The starting design is a 115-residue nanobody (VHH) that sits against a largely helical face of a carrier domain-containing protein from Rhodobacterales. All structures and binding effects described here are computed predictions; none was measured.

Target sequence: MKSVRSVVIDALDSTIGIRSNPVFFDALTEGRDIELVALEVDSLTRFETLMQIEEALDIEIDDDEMMAQETLDGLIRYVEALAGRTAEVDA

Starting nanobody: QVQLQESGGGLVQPGGSLRLSCAASGSTSRIRGMGWYRQPPGKQREWVATILRGGILLYADSVKGRFAISRDNAKNTVYLQMNDLKPEDTAVYYCNAYVRRVKSWGQGTQVTVSS

Modelled complex:
Amino acid sequence: MKSVRSVVIDALDSTIGIRSNPVFFDALTEGRDIELVALEVDSLTRFETLMQIEEALDIEIDDDEMMAQETLDGLIRYVEALAGRTAEVDA
Amino acid sequence: QVQLQESGGGLVQPGGSLRLSCAASGSTSRIRGMGWYRQPPGKQREWVATILRGGILLYADSVKGRFAISRDNAKNTVYLQMNDLKPEDTAVYYCNAYVRRVKSWGQGTQVTVSS
């Protein structure tokens, strides 16, 4: 089972190629937070990312809460709480 | 399993207005969002506007301030009010519905903006 962090990053990679951008790749590798506005993602792409997360975790994300998140870590924590998970310890 | 029926297209002069309608039927309780795409002549289909199940309205930059999407939940119908129409708005307009990430499409309605 993928962690919530992994699912969220996979969704962003699928929609905007976040892992292919050297600036964000370094932050992701080092575990540093990312301001979501810095991704320069339009609103449809944010909605498509939301739907991918919902499908992967079989959850329903509140539209308003998704749009309100300002950082990657904030989004991950919100999705973790919604999915009934804390930060997962990977095997 | 969602059927979509568009209406309201036609010929209009630049600066004019049209209102498109899209009625949804079938398994409508599973719809995550509904919206509009358009395909200009000889171009790829492009996103126009979406209304999310929670009521959030999303617009492409090219139509912000000119187009307004709305919904009548009692009729399972989404509308696109198009104002200040320009020749570059000429396209076949397709209604879509999202069930999860799967898009369902209507048959399209032609909008032609010509002087």
């Amino acid at each position: 089972m993928k962690s919530v962090r992994s699912v969220v990053i996979d969704a962003l990679d699928s929609t905007i190629g976040i892992r292919s951008n050297p600036v964000f790749f370094d932050a992701l590798t080092e575990g540093r937070d990312i301001e979501l506005v810095a991704l320069e993602v339009d609103s449809l792409t944010r909605f498509e990312t939301l739907m991918q997360i919902e499908e992967a975790l079989d959850i329903e994300i509140d539209d308003d809460e998704m749009m309100a998140q300002e950082t990657l870590d904030g989004l991950i924590r919100y999705v973790e709480a919604l999915a009934g998970r804390t930060a997962e310890v990977d095997a | 399993q969602v059927q979509l029926q568009e209406s309201g297209g036609g010929l209009v002069q630049p600066g004019g207005s049209l209102r498109l309608s899209c009625a949804a039927s079938g398994s409508t309780s599973r719809i995550r969002g509904m919206g509009w795409y358009r395909q200009p002549p000889g171009k790829q289909r492009e996103w126009v506007a979406t209304i999310l199940r929670g009521g959030i309205l999303l617009y492409a930059d090219s139509v912000k301030g000119r187009f307004a999407i709305s919904r009548d939940n009692a009729k399972n119908t989404v509308y696109l009010q198009m104002n200040d129409l320009k020749p570059e708005d000429t396209a076949v307009y397709y209604c879509n519905a999202y069930v999860r990430r799967v898009k369902s499409w209507g048959q399209g309605t032609q909008v032609t903006v010509s002087s």

Numbering is sequential along each chain, with no antibody scheme. The site is a hydrophobic patch bordered by acidic residues. From the binder, R32 in CDR1, L52 and L58 in CDR2, and Y98 in CDR3 surround target F47, while framework W47 rests on target L44. Binder R32, R53, R100 and R101 form salt bridges with the acidic border. Each new design is made from the best so far, called the incumbent.

The first design changes L to F at position 52 and Y to R at position 98. L52 lies against target F47 and D63, and Y98 against target F47 and M51. Together the mutations are predicted to reduce affinity sharply. No reliable binding pose emerges. Extra bulk or a charge beside the hydrophobic patch could be responsible, but their effects cannot be separated.

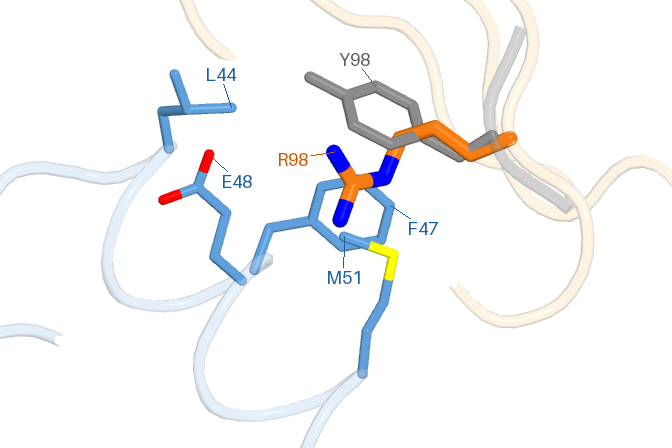
Y to R at position 98, overlaid on the earlier pose, with the old side chain gray, the new one orange, and target L44, F47, E48 and M51 blue. These views use one predicted model apiece and draw its polar contacts as dashes; the text follows the consensus of the predictions, so the two can differ.

The next design changes L to I at position 52, beside target F47 and D63, and R to H at position 100, where arginine pairs with target D58. Against the incumbent, its predicted binding is far worse. The complex cannot be modelled with confidence. Isoleucine branches closer to the backbone and histidine is mostly uncharged, so either shape or charge may be at fault.

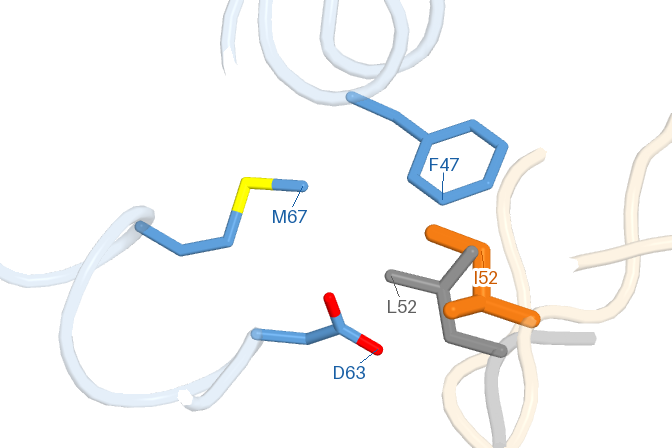
L to I at position 52, with target F47, D63 and M67.

In CDR3, Y to E at position 98 is paired with R to P at position 101. Y98 covers target F47 and M51, while R101 lies along target M51 and Q52 and forms a salt bridge with E55. The prediction is for greatly weakened binding, with no dependable pose. Glutamate brings negative charge toward an acidic surface, and proline may distort the loop.

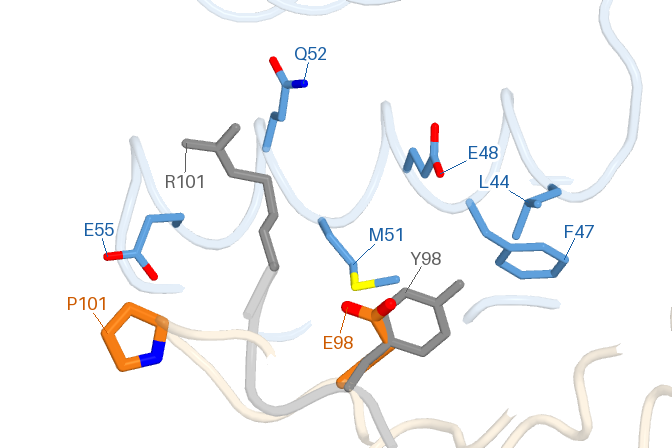
Y to E at position 98 and R to P at position 101, with target F47, E48, M51 and E55.

A single mutation, I to L at position 56, alters a CDR2 residue that touches target D63 and D64. This design's predicted grip is tighter than before, and it becomes the incumbent. L56 keeps target D63 and exchanges D64 for M67. Moving the branch one carbon outward probably lets the side chain reach methionine, a better partner for a hydrocarbon than aspartate.

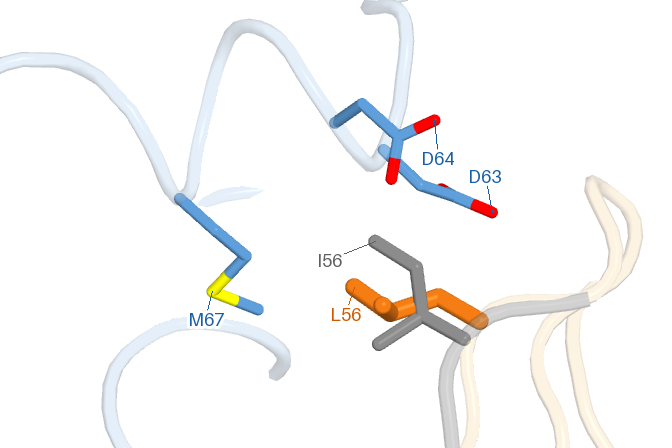
I to L at position 56, with target D63, D64 and M67.

With L56 carried forward, the next mutation is G to S at position 33 in CDR1, where glycine only grazes target F47. In the modelled complex, this is a strongly affinity-reducing change. S33 meets target F47 and binder R101 gains packing against target E55, but binder Y98 loses target F47 and binder L56 loses target D63. The added side chain may nudge its neighbours out of place.

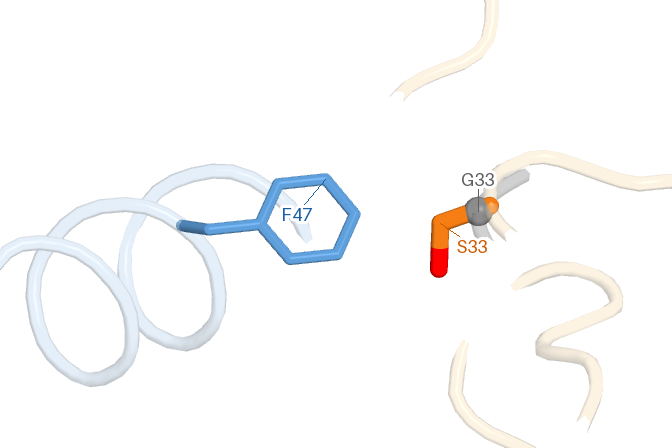
G to S at position 33, with target F47.

Another design changes R to Y at position 53 in CDR2 and Y to W at position 98. R53 pairs with target E60, and Y98 contacts target F47 and M51. Its computed binding is judged far worse than the incumbent's, and its placement is uncertain. The missing charge and the larger ring are both plausible causes.

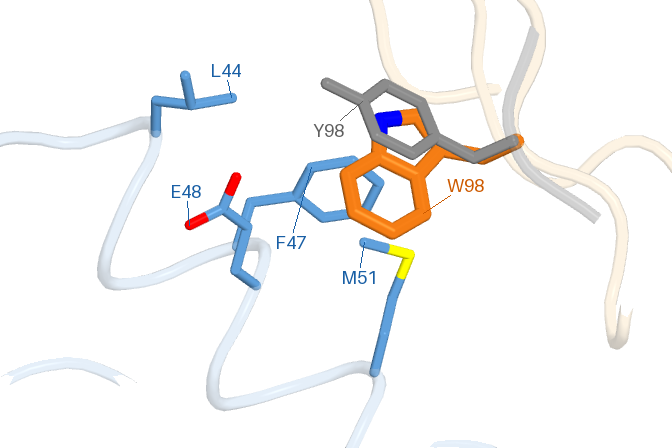
Y to W at position 98, overlaid on the earlier pose, with target L44, F47, E48 and M51.

Within CDR2, L to Y at position 52 accompanies L to I at position 56. Both leucines touch target D63, with the first also on F47 and the second on M67. Predicted binding is much weakened, and no trustworthy pose is found. Restoring isoleucine undoes an earlier gain, and tyrosine may be too large for position 52, though its share is not isolated.

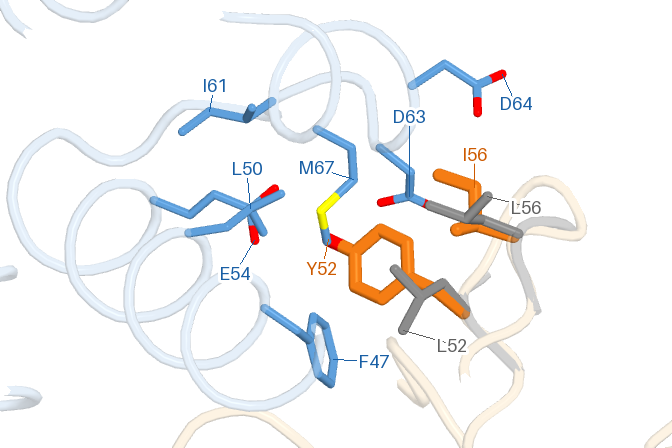
L to Y at position 52 and L to I at position 56, overlaid on the earlier pose, with target F47, D63, D64 and M67.

Next come R to A at position 32 and R to Y at position 101. R32 lies across target F47, M51 and E54, pairs with E54 and D63, and hydrogen bonds to the I61 backbone. R101 contacts target M51, Q52 and E55. The expected grip is far looser than before, and the new contacts cannot be assigned. Removing two positive charges, along with R32's long aliphatic stem, probably costs both salt bridges and packing.

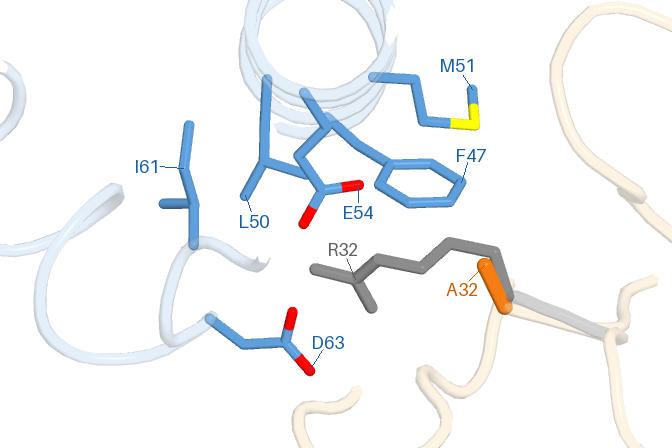
R to A at position 32, overlaid on the earlier pose, with target F47, M51, E54, I61 and D63.

R to F at position 100 replaces the CDR3 partner of target D58. This mutation alone is predicted to lower affinity greatly. The nanobody has no well-defined placement afterwards. A phenyl ring cannot form a salt bridge, which suggests that charge matters at this acidic edge.

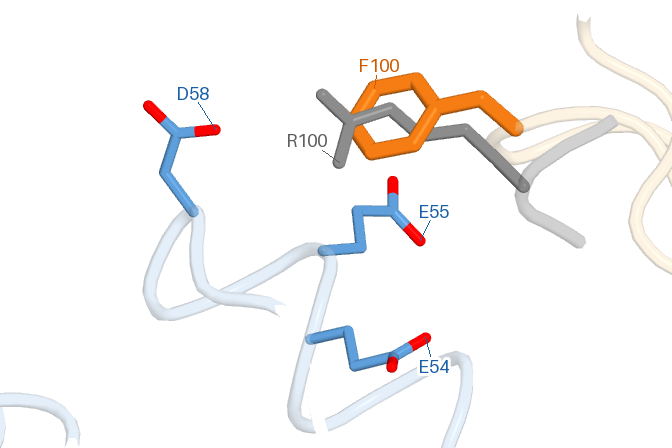
R to F at position 100, with target E54, E55 and D58.

The following design changes L to Y at position 58 and R to Q at position 101. In the incumbent, binder L58 rests on target S43 and M67, and R101 on target M51 and Q52 while pairing with E55. Compared with that design, modelled binding is far worse. With no credible pose to inspect, crowding by tyrosine and loss of charge both remain possible explanations.

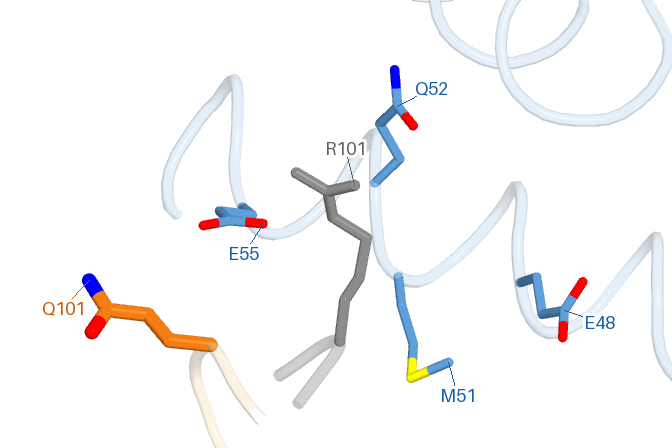
R to Q at position 101, overlaid on the earlier pose, with target E48, M51, Q52 and E55.

Y to M at position 98 exchanges the ring over target F47 and M51 for a flexible chain. The computed result is severely weakened binding, without a reliable pose. Hydrophobic character alone seems insufficient here. The site may need tyrosine's particular shape or its hydroxyl, consistent with the other replacements tried.

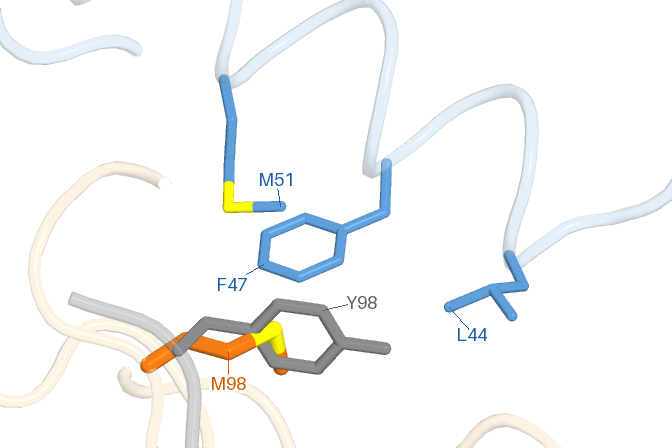
Y to M at position 98, with target L44, F47 and M51.

R to Q at position 53 puts a neutral amide where arginine pairs with target E60. The predicted hold on the target is much looser, and the binding geometry is unresolved. Glutamine is polar but shorter and uncharged, so the likely loss is the salt bridge.

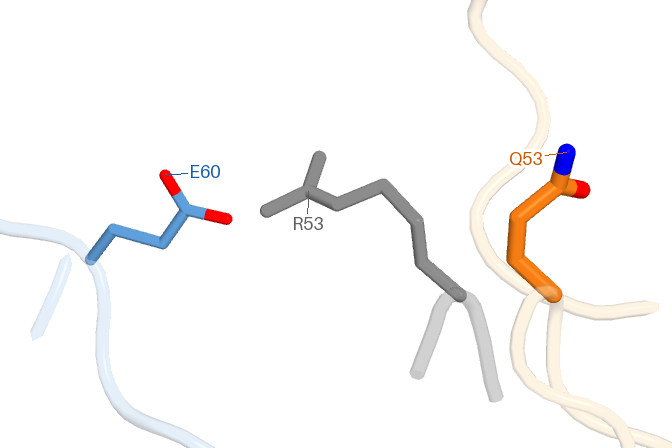
R to Q at position 53, with target E60.

The next design combines G to S at position 33 with R to L at position 101. G33 just brushes target F47, and R101 runs along target M51 and Q52 and pairs with E55. The combination is predicted to enhance affinity, and it becomes the incumbent. S33 contacts target F47, and L101 lies against target M51, Q52 and E55. Binder Y98 leaves target F47 and hydrogen bonds to E48, binder R32 loses packing on target E54 but keeps that salt bridge, and binder R100 now pairs with target E55. Since serine alone fares badly, leucine makes the difference in this background, perhaps by covering the helix while freeing target E55 for R100. Whether leucine would help without serine is untested.

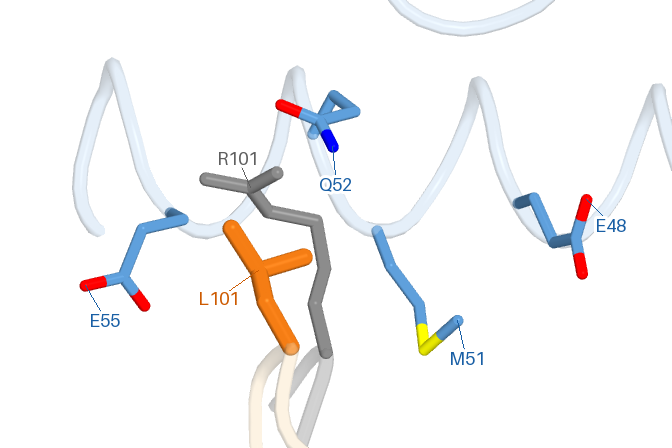
R to L at position 101, with target E48, M51, Q52 and E55.

With S33, L56 and L101 in place, R to Y at position 53 replaces the partner of target E60. Against the new incumbent, predicted binding is worse. Y53 makes only a glancing contact with target D63, and the salt bridge is gone. As with glutamine, a neutral side chain appears unable to stand in for arginine.

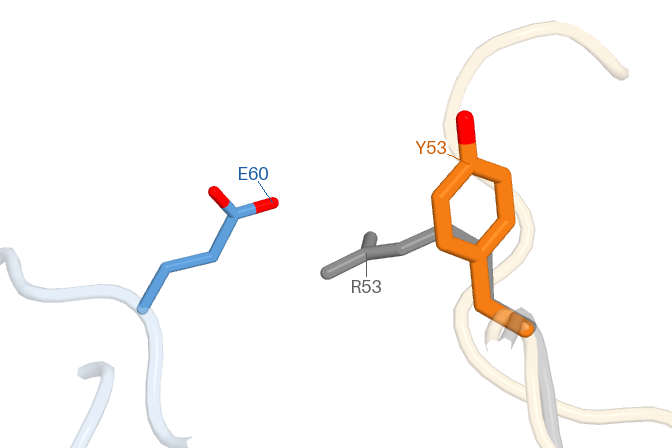
R to Y at position 53, with target E60.

R to L at position 32 alters the residue that spans target F47 and M51 and pairs with E54 and D63. Binding is predicted to weaken drastically, and no convincing pose remains. Leucine might suit the hydrophobic patch, but it cannot pair with the acids, so arginine's ability to do both is probably what counts.

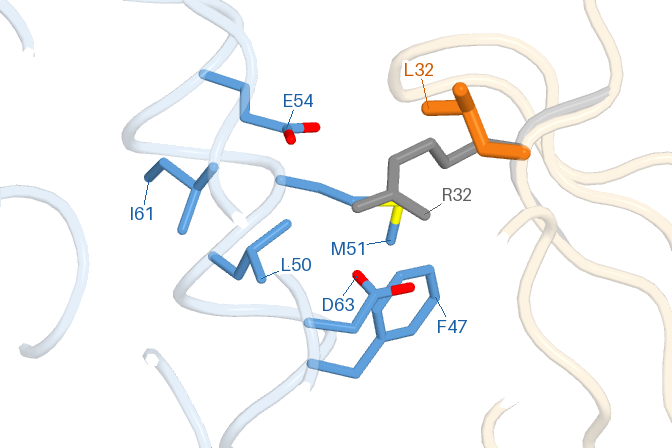
R to L at position 32, overlaid on the earlier pose, with target F47, M51, E54 and D63.

L to T at position 101 changes the residue lying on target M51, Q52 and E55. The modelled grip is far looser than before. T101 keeps those neighbours and adds a hydrogen bond to target E55, but binder R100 loses its salt bridge to that glutamate. The new bond probably fails to repay the lost ion pair and the smaller hydrophobic surface.

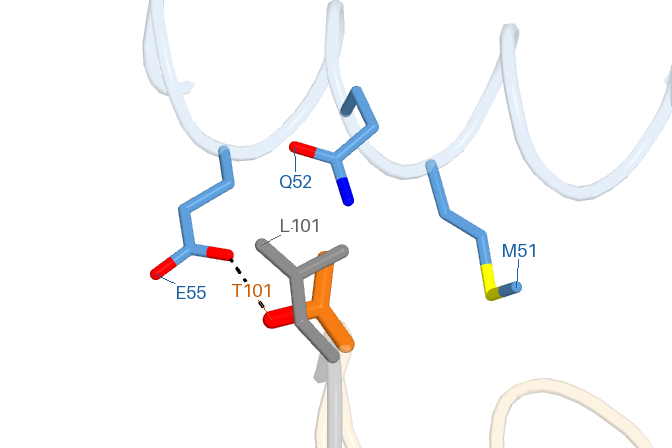
L to T at position 101, with target M51, Q52 and E55.

Another design changes S to A at position 33, against target F47, and L to Y at position 101, against target M51, Q52 and E55. The pair is predicted to reduce affinity. A33 still touches target F47, while Y101 keeps target M51 and E55 but loses Q52. Binder R100 gains packing on target E55, and binder K103 gains a salt bridge with target E48. These contacts do not clearly explain the decline, and neither mutation is isolated.

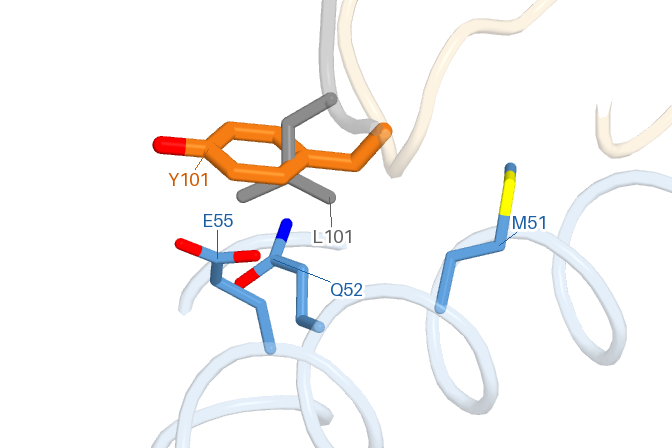
L to Y at position 101, with target M51, Q52 and E55.

The best design overall carries G to S at position 33, I to L at position 56 and R to L at position 101. Its predicted binding is far better than the starting nanobody's, and its interface is modelled with moderate confidence.

Final nanobody: QVQLQESGGGLVQPGGSLRLSCAASGSTSRIRSMGWYRQPPGKQREWVATILRGGLLLYADSVKGRFAISRDNAKNTVYLQMNDLKPEDTAVYYCNAYVRLVKSWGQGTQVTVSS

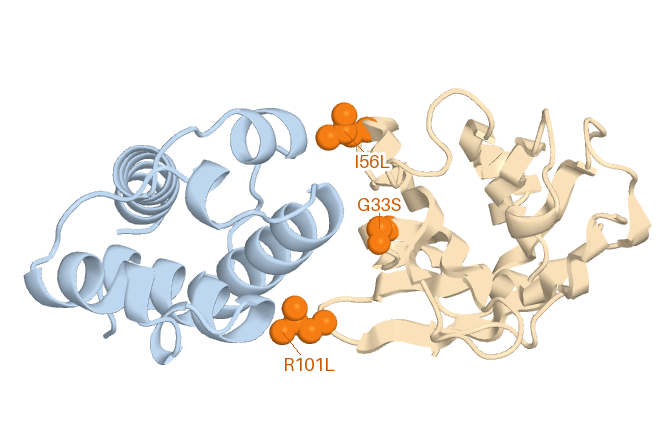
The whole final complex, with the target pale blue, the binder pale orange, and side chains that differ from the start as orange spheres.

The predictions favor a binder that covers this target's hydrophobic patch closely and meets its acidic border with arginines. Binder R32 does both, crossing target F47 and M51 to reach E54 and D63. Binder R53 and R100 supply the charges for target E60 and E55. Tyrosine is favored at position 98, against target M51 and E48. Leucine suits position 56, where it reaches target M67, and position 101, where it lies along the helix; serine at 33 is favored only alongside that L101. Binder W47, L52 and L58 complete the packing, although W47 is never varied and those two leucines change only in paired mutations.

The predictions argue against neutral replacements at binder positions 32, 53 and 100, against giving up tyrosine at 98, and against a small polar residue such as threonine at 101. An added contact needs to be weighed against what neighbouring residues lose.